Side chain choices for a nanobody against an FDX-ACB domain

The surface covered by this nanobody took in several strands, the end of a helix and the neighboring loops, with a mix of nonpolar and charged side chains. It belonged to the FDX-ACB domain of the phenylalanine-tRNA ligase beta subunit from Chlorobium chlorochromatii. All structures and binding effects described here were computed, and none was measured.

Target sequence: SRFPVVERDISFIIPEGVSAQSLVELVQSSNPLIKTVTVFDRFERNHESGKECSIALSLTIADAKATLQDEKINDILATISRNAESKLGAVIR

Starting nanobody: QLQLVESGGGLVQAGGSMRLSCAASRNFSIPYGGWHRQAPGKQRELVAKIIGGEADYADSVKGRFTISRDNTKNTVYLQMNSLKVEDTAVYYCAAILRALFEVYWGQGTQVTVSS

Modelled complex:
Amino acid sequence: SRFPVVERDISFIIPEGVSAQSLVELVQSSNPLIKTVTVFDRFERNHESGKECSIALSLTIADAKATLQDEKINDILATISRNAESKLGAVIR
Amino acid sequence: QLQLVESGGGLVQAGGSMRLSCAASRNFSIPYGGWHRQAPGKQRELVAKIIGGEADYADSVKGRFTISRDNTKNTVYLQMNSLKVEDTAVYYCAAILRALFEVYWGQGTQVTVSS
């Protein structure tokens, strides 16, 4: 492609029992301009009361027809955030 | 300081019912709510969770327990029916709140089911 690929790192806190695979699939399906989604970090902390898990994803976003503007990228990230909350209970940082 | 406050525990006879509540101390939307329990000498187990209005349950409580959420009150509930002695445990609520990047846990509330 003649147009730049945009890379973004995003992190989620996820409920117990939600898999990294389900999060990757959800993010990948949120917009067709998202080309790759890769897990690059996973953290689990044990508390006296329970567990906390977070997952970091690296996204590539590209449009074969145009240079992506910040407004469009922000709209994609907002959609990812909304879908993660409603479908997986996961909250983006 | 944000806290989850559990209430509604106590002593109940087998076959009875009890409702647990878990309220956030500030007004946040709750994308994820969950109830866990830990019986003496056992590992903590997830009992019920609610995400986007969809509830899921451990096999041991399915059909007897109901989780629900009221975002207008920042509260997650666990309705427990047909209680058994085996349900005796400390019950903990967990939540992930919108705009906060962490899992919050309640202090735990004892539920004791007597025969």
């Amino acid at each position: 492609s003649r147009f730049p690929v945009v890379e973004r790192d995003i992190s989620f806190i996820i409920p117990e029992g939600v898999s990294a695979q389900s999060l990757v699939e959800l993010v990948q399906s949120s917009n067709p301009l998202i080309k790759t989604v890769t897990v690059f970090d996973r953290f689990e902390r044990n508390h006296e009361s329970g567990k906390e898990c977070s997952i970091a994803l690296s996204l590539t976003i590209a449009d074969a027809k145009a240079t992506l503007q910040d407004e469009k990228i922000n709209d994609i990230l907002a959609t990812i955030s909304r879908n993660a909350e409603s479908k997986l209970g996961a909250v983006i940082r | 300081q944000l806290q989850l406050v559990e209430s509604g525990g106590g002593l109940v006879q087998a076959g009875g019912s009890m409702r647990l509540s878990c309220a956030a101390s500030r007004n946040f939307s709750i994308p994820y709510g969950g109830w866990h329990r830990q019986a003496p000498g056992k590992q903590r187990e997830l009992v019920a969770k609610i995400i986007g209005g969809e509830a899921d349950y451990a096999d041991s409580v399915k059909g007897r327990f109901t989780i629900s959420r009221d975002n207008t009150k920042n509260t997650v509930y666990l309705q427990m029916n047909s209680l058994k002695v085996e349900d005796t445990a400390v019950y903990y609520c967990a939540a992930i709140l919108r705009a906060l990047f962490e899992v919050y846990w309640g202090q735990g509330t004892q539920v004791t089911v007597s025969s």

Numbering runs sequentially along each chain and follows no antibody scheme. Every edit was made in the binder's loops, CDR1, CDR2 and CDR3, and each trial was built on and compared with the best design so far.

Trial 1 changed L to F at position 97 in CDR3, where the leucine only grazed target V91. Predicted affinity increased, and the edit was kept. The phenylalanine made the same marginal contact, so the contacts did not explain the gain.

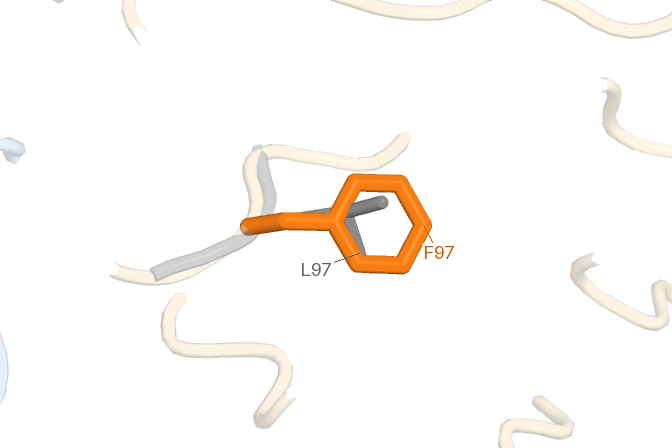
L to F at position 97, with the old side chain gray and the new one orange; target residues, blue in close-ups, were too distant to draw here. Throughout, dashed lines are the polar contacts of just the one model drawn; the text follows the consensus of the predictions, so the two can differ.

Trial 2 combined L to E at position 100 with F to R at position 101. In CDR3, L100 brushed target I13 and V91, while F101 lay against target S11, F12, I13, S54, I92 and R93. The variant was predicted to bind far more weakly. E100 found no stable partner, R101 rested on only target V91 and R93, and binder V103 lost its backbone hydrogen bond to target E52. Charges probably suited this largely nonpolar patch poorly, though the trial could not separate the edits.

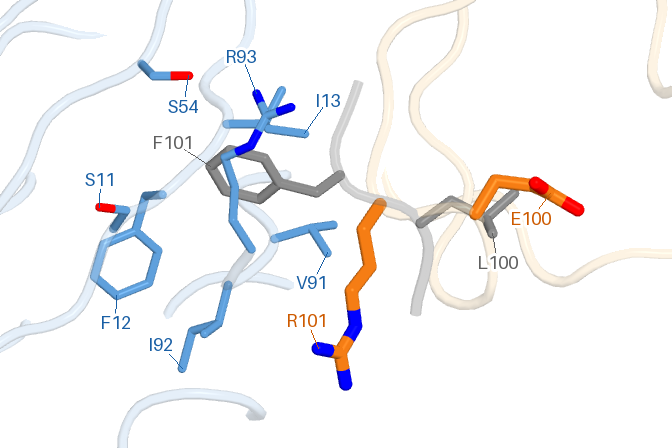
L to E at position 100 and F to R at position 101, with target residues including F12, I13, V91 and R93.

Trial 3 changed G to L at position 52, a CDR2 residue in faint contact with target S86. Predicted affinity decreased sharply, and the binder could no longer be placed reliably. There may have been no room for a side chain beside the helix, or the loop may have needed glycine's backbone freedom.

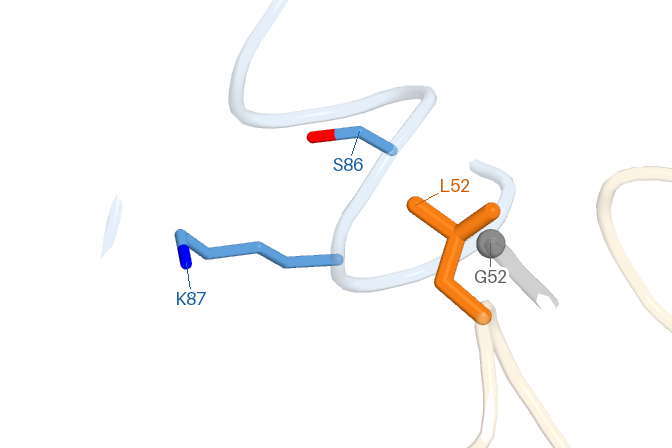
G to L at position 52, with target S86 and K87.

In trial 4, the edit was Y to W at position 32 in CDR1, where tyrosine sat against target P15 and G89. This was expected to be a much weaker binder. Its position on the target became uncertain, perhaps because the larger ring did not fit between the two target loops.

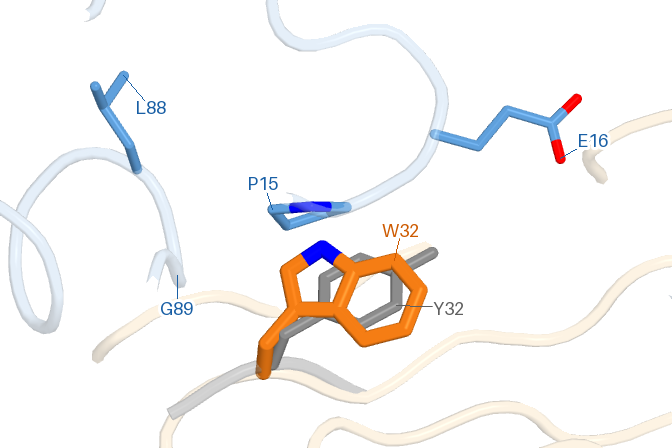
Y to W at position 32, overlaid on the earlier pose, with target P15, E16, L88 and G89.

Trial 5 changed R to P at position 98 in CDR3. The arginine leaned on E85 of the target helix and formed a salt bridge with it. Predicted affinity was far lower, and no dependable binding arrangement emerged. Losing the charge pair was a likely cause, and proline may also have distorted the loop.

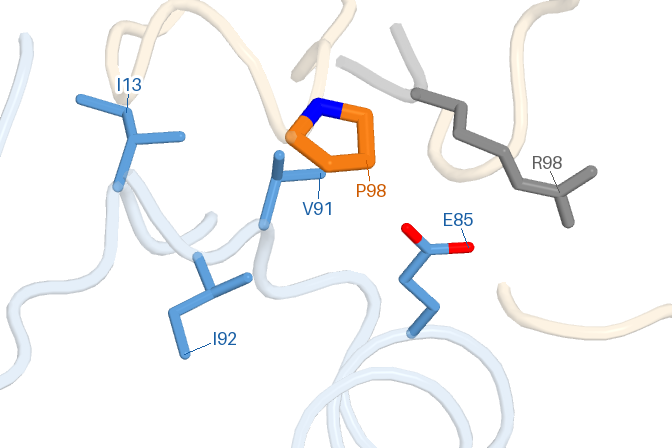
R to P at position 98, overlaid on the earlier pose, with target I13, E85, V91 and I92.

Trial 6 paired A to G at position 99 with L to I at position 100. Both old residues lightly touched target V91, and L100 also grazed target I13. The pair was expected to help, and both edits were carried forward alongside F97. The light contacts stayed the same, leaving the gain unexplained and neither edit individually credited.

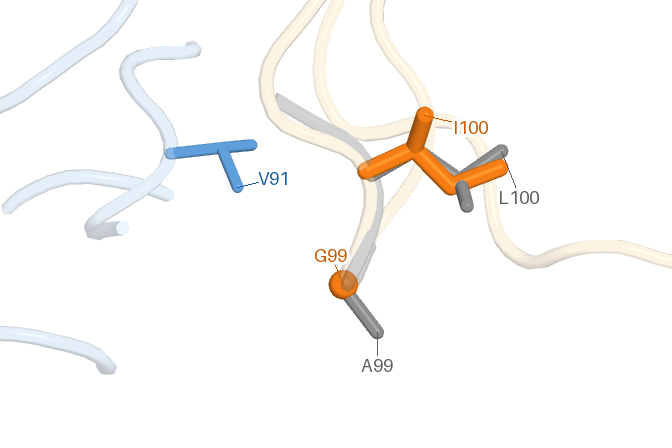
A to G at position 99 and L to I at position 100, with target V91.

Trial 7 made two CDR3 edits, R to Y at position 98 and V to Y at position 103. R98 held the salt bridge to target E85, while V103 contacted target I13 and E52 and made a backbone hydrogen bond to the latter. Predicted affinity decreased greatly, and the modelled complex was too uncertain to read contacts from. The missing charge, crowding at position 103 or both could have been responsible.

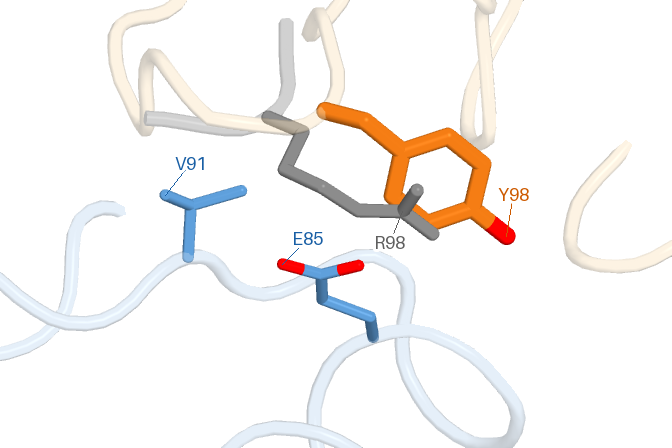
R to Y at position 98, overlaid on the earlier pose, with target E85 and V91.

Trial 8 changed P to V at position 31 in CDR1, where proline rested against target E85, G89 and V91. The variant was predicted to bind more tightly and became the best design so far. Valine kept the same partners, while binder W105 lost a contact with target H47. Those contacts offered no clear explanation, though valine may have preserved a compact nonpolar fit while freeing the backbone from proline's ring.

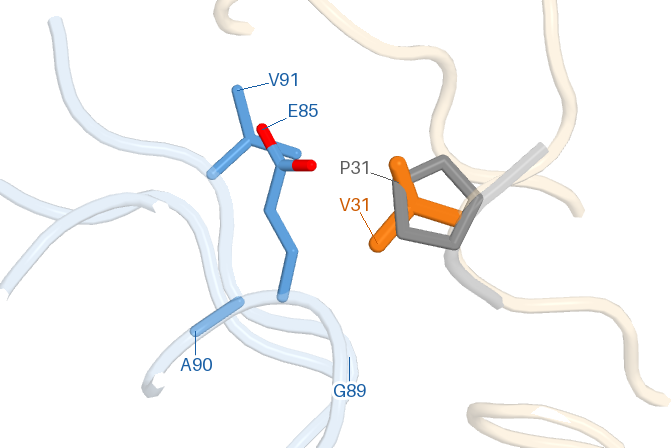
P to V at position 31, with target E85, G89, A90 and V91.

Trial 9 changed F to R at position 101 on its own. The ring had spanned target S11, F12, I13, S54, I92 and R93. The edit was expected to hurt badly. Arginine retained only target R93, a residue of like charge. Elsewhere, binder V103 lost target I13, binder E102 no longer sat near target E52, and binder W105 regained target H47. Losing the ring's broad coverage probably drove the decline, and could have been enough to account for trial 2.

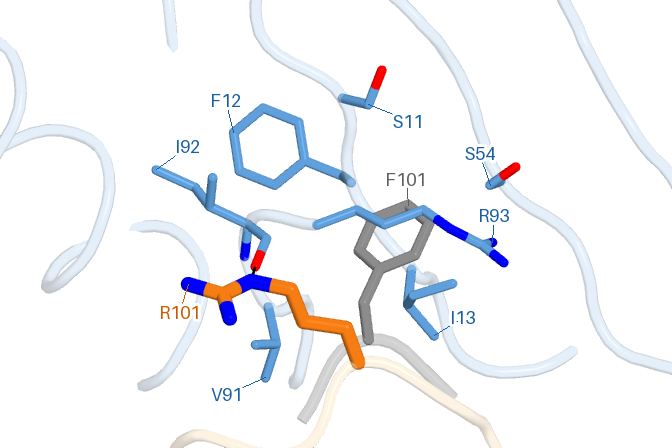
F to R at position 101, with target S11, F12, I13, S54, V91, I92 and R93.

In trial 10, the edit was I to L at position 96, a CDR3 residue nestled against target I14, P15 and V91. Predicted affinity was lower. Leucine kept target P15 but exchanged I14 and V91 for I13, and binder E102 was no longer close to target E52. Since the two side chains are equally large and both nonpolar, the position of the branch seemed to matter.

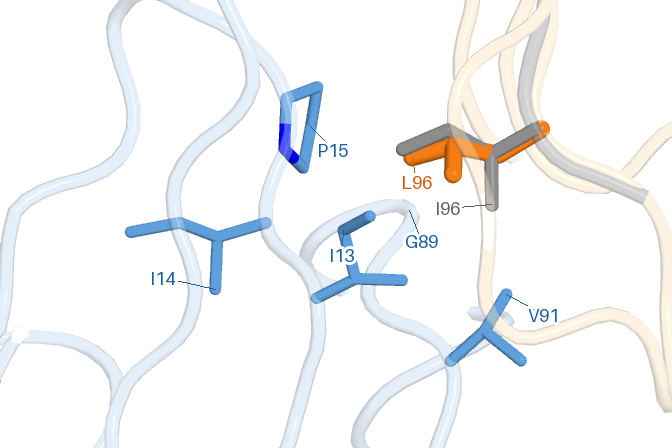
I to L at position 96, with target I13, I14, P15, G89 and V91.

Trial 11 changed I to L at position 51 in CDR2, where isoleucine covered target K87, L88 and G89 at the end of the helix. The result was expected to be a far weaker binder, with no trustworthy placement on the target. This site apparently required a particular shape as well as a nonpolar surface.

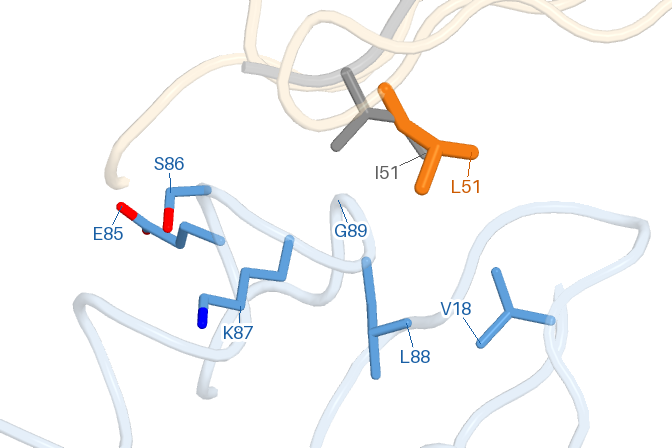
I to L at position 51, with target V18 and E85 through G89.

Trial 12 tried I to N at position 51, replacing the same contact with target K87, L88 and G89. Predicted affinity decreased steeply, and the binding geometry was again unresolved. A polar amide was probably a poor substitute for isoleucine's branched hydrocarbon.

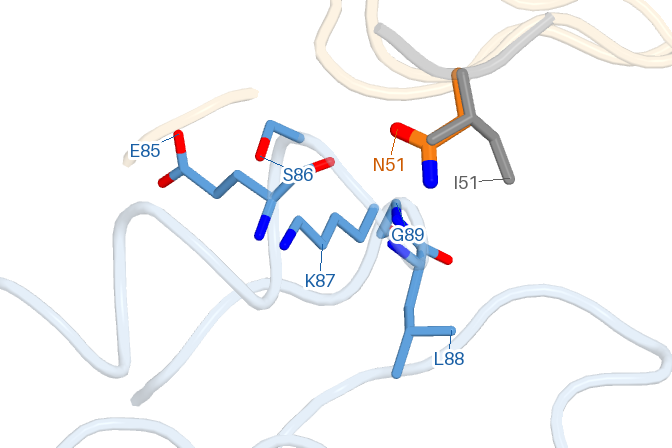
I to N at position 51, overlaid on the earlier pose, with target E85 through G89.

Trial 13 combined I to L at position 96 with I to L at position 100. I96 lay against target I14, P15 and V91, and I100 skimmed target I13 and V91. The variant was predicted to bind much more weakly. L96 contacted target I13, I14 and P15 but lost V91, while L100 grazed only V91. The drop exceeded that of trial 10, suggesting that isoleucine at position 100 mattered despite its light contacts, at least alongside L96.

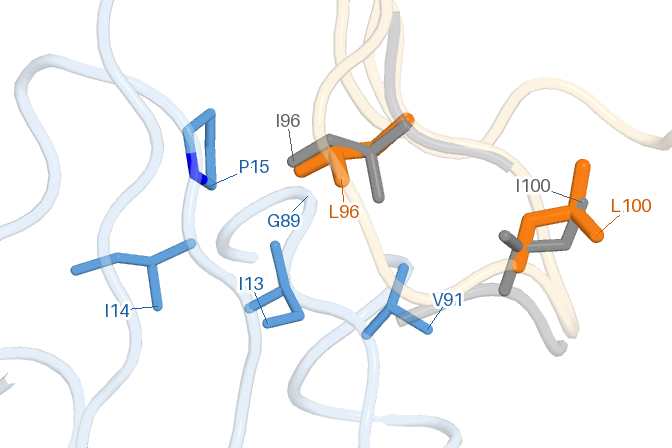
I to L at positions 96 and 100, with target I13, I14, P15, G89 and V91.

Trial 14 changed R to Q at position 98, the salt bridge partner of target E85. Predicted affinity was much lower, and the binder had no well-defined placement. Glutamine is polar and flexible but neutral. Together with the proline and tyrosine variants, it pointed to a need for arginine's charge and reach.

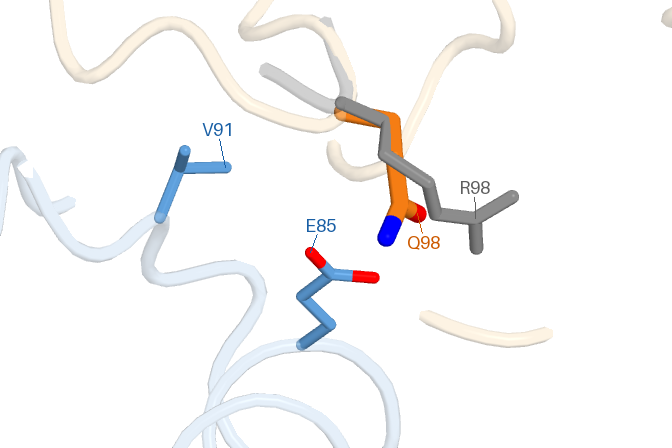
R to Q at position 98, overlaid on the earlier pose, with target E85 and V91.

In trial 15, the edit was V to R at position 31, where valine touched target E85, G89 and V91. It was expected to hurt severely, and no reliable complex was obtained. Although arginine could in principle pair with target E85, it was probably too large or too polar for a site that accepted proline and valine.

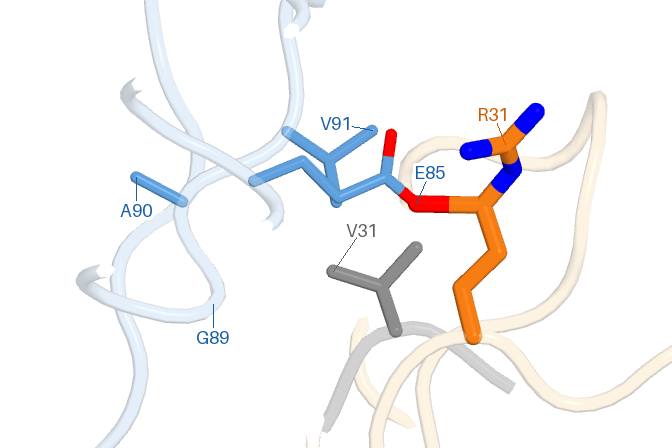
V to R at position 31, with target E85, G89, A90 and V91.

Trial 16 changed I to Q at position 51, opposite target K87, L88 and G89. Predicted affinity decreased by a large margin, and the binder's orientation was left in doubt. As with leucine and asparagine, the likely problem was the loss of isoleucine's shape, which branches right next to the backbone.

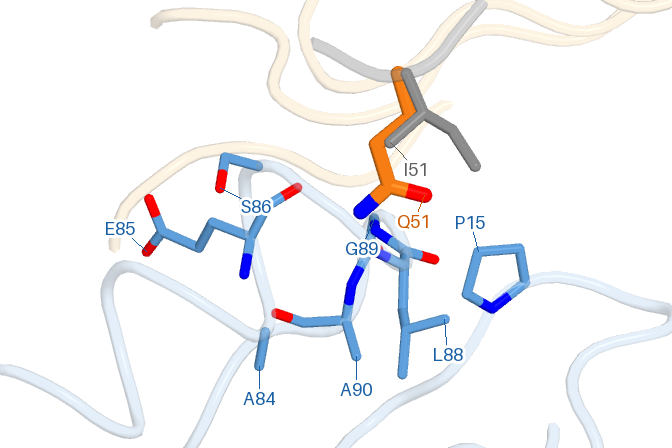
I to Q at position 51, overlaid on the earlier pose, with target residues including P15, E85, L88 and G89.

The best design overall came from trial 8. It carried P to V at position 31, L to F at position 97, A to G at position 99 and L to I at position 100. It was predicted to bind far more tightly than the start, with a confidently modelled interface.

Final nanobody: QLQLVESGGGLVQAGGSMRLSCAASRNFSIVYGGWHRQAPGKQRELVAKIIGGEADYADSVKGRFTISRDNTKNTVYLQMNSLKVEDTAVYYCAAIFRGIFEVYWGQGTQVTVSS

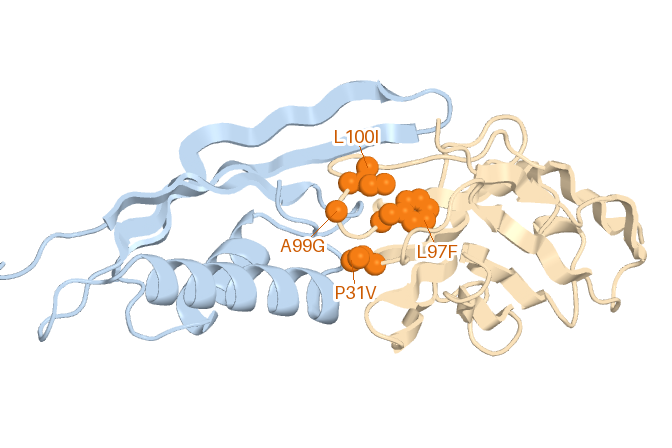
The final complex, with the target pale blue, the binder pale orange and the side chains that differ from the start as orange spheres.

For this target, the predictions favored closely fitting nonpolar side chains and a salt bridge. The binder's F101 spread an aromatic ring over the patch around target F12, I13 and I92, and its R98 paired with target E85. Isoleucine was preferred at position 51, against the end of the helix, and at position 96, against target I14, P15 and V91. In CDR1, compact V31 and aromatic Y32 flanked target G89. The binder's F97 and its G99 and I100 pair were also favored, though they made little contact. Binder R44, V103, W105 and G106 supplied hydrogen bonds along target S49 to E52, but none was tested alone.

The predictions argued against extra bulk at binder positions 32 and 52, arginine at 31 or 101, a neutral residue at 98 and polar amides at 51. Even leucine in place of isoleucine lowered predicted affinity at 51 and 96, so side chain shape appeared to matter there along with chemistry.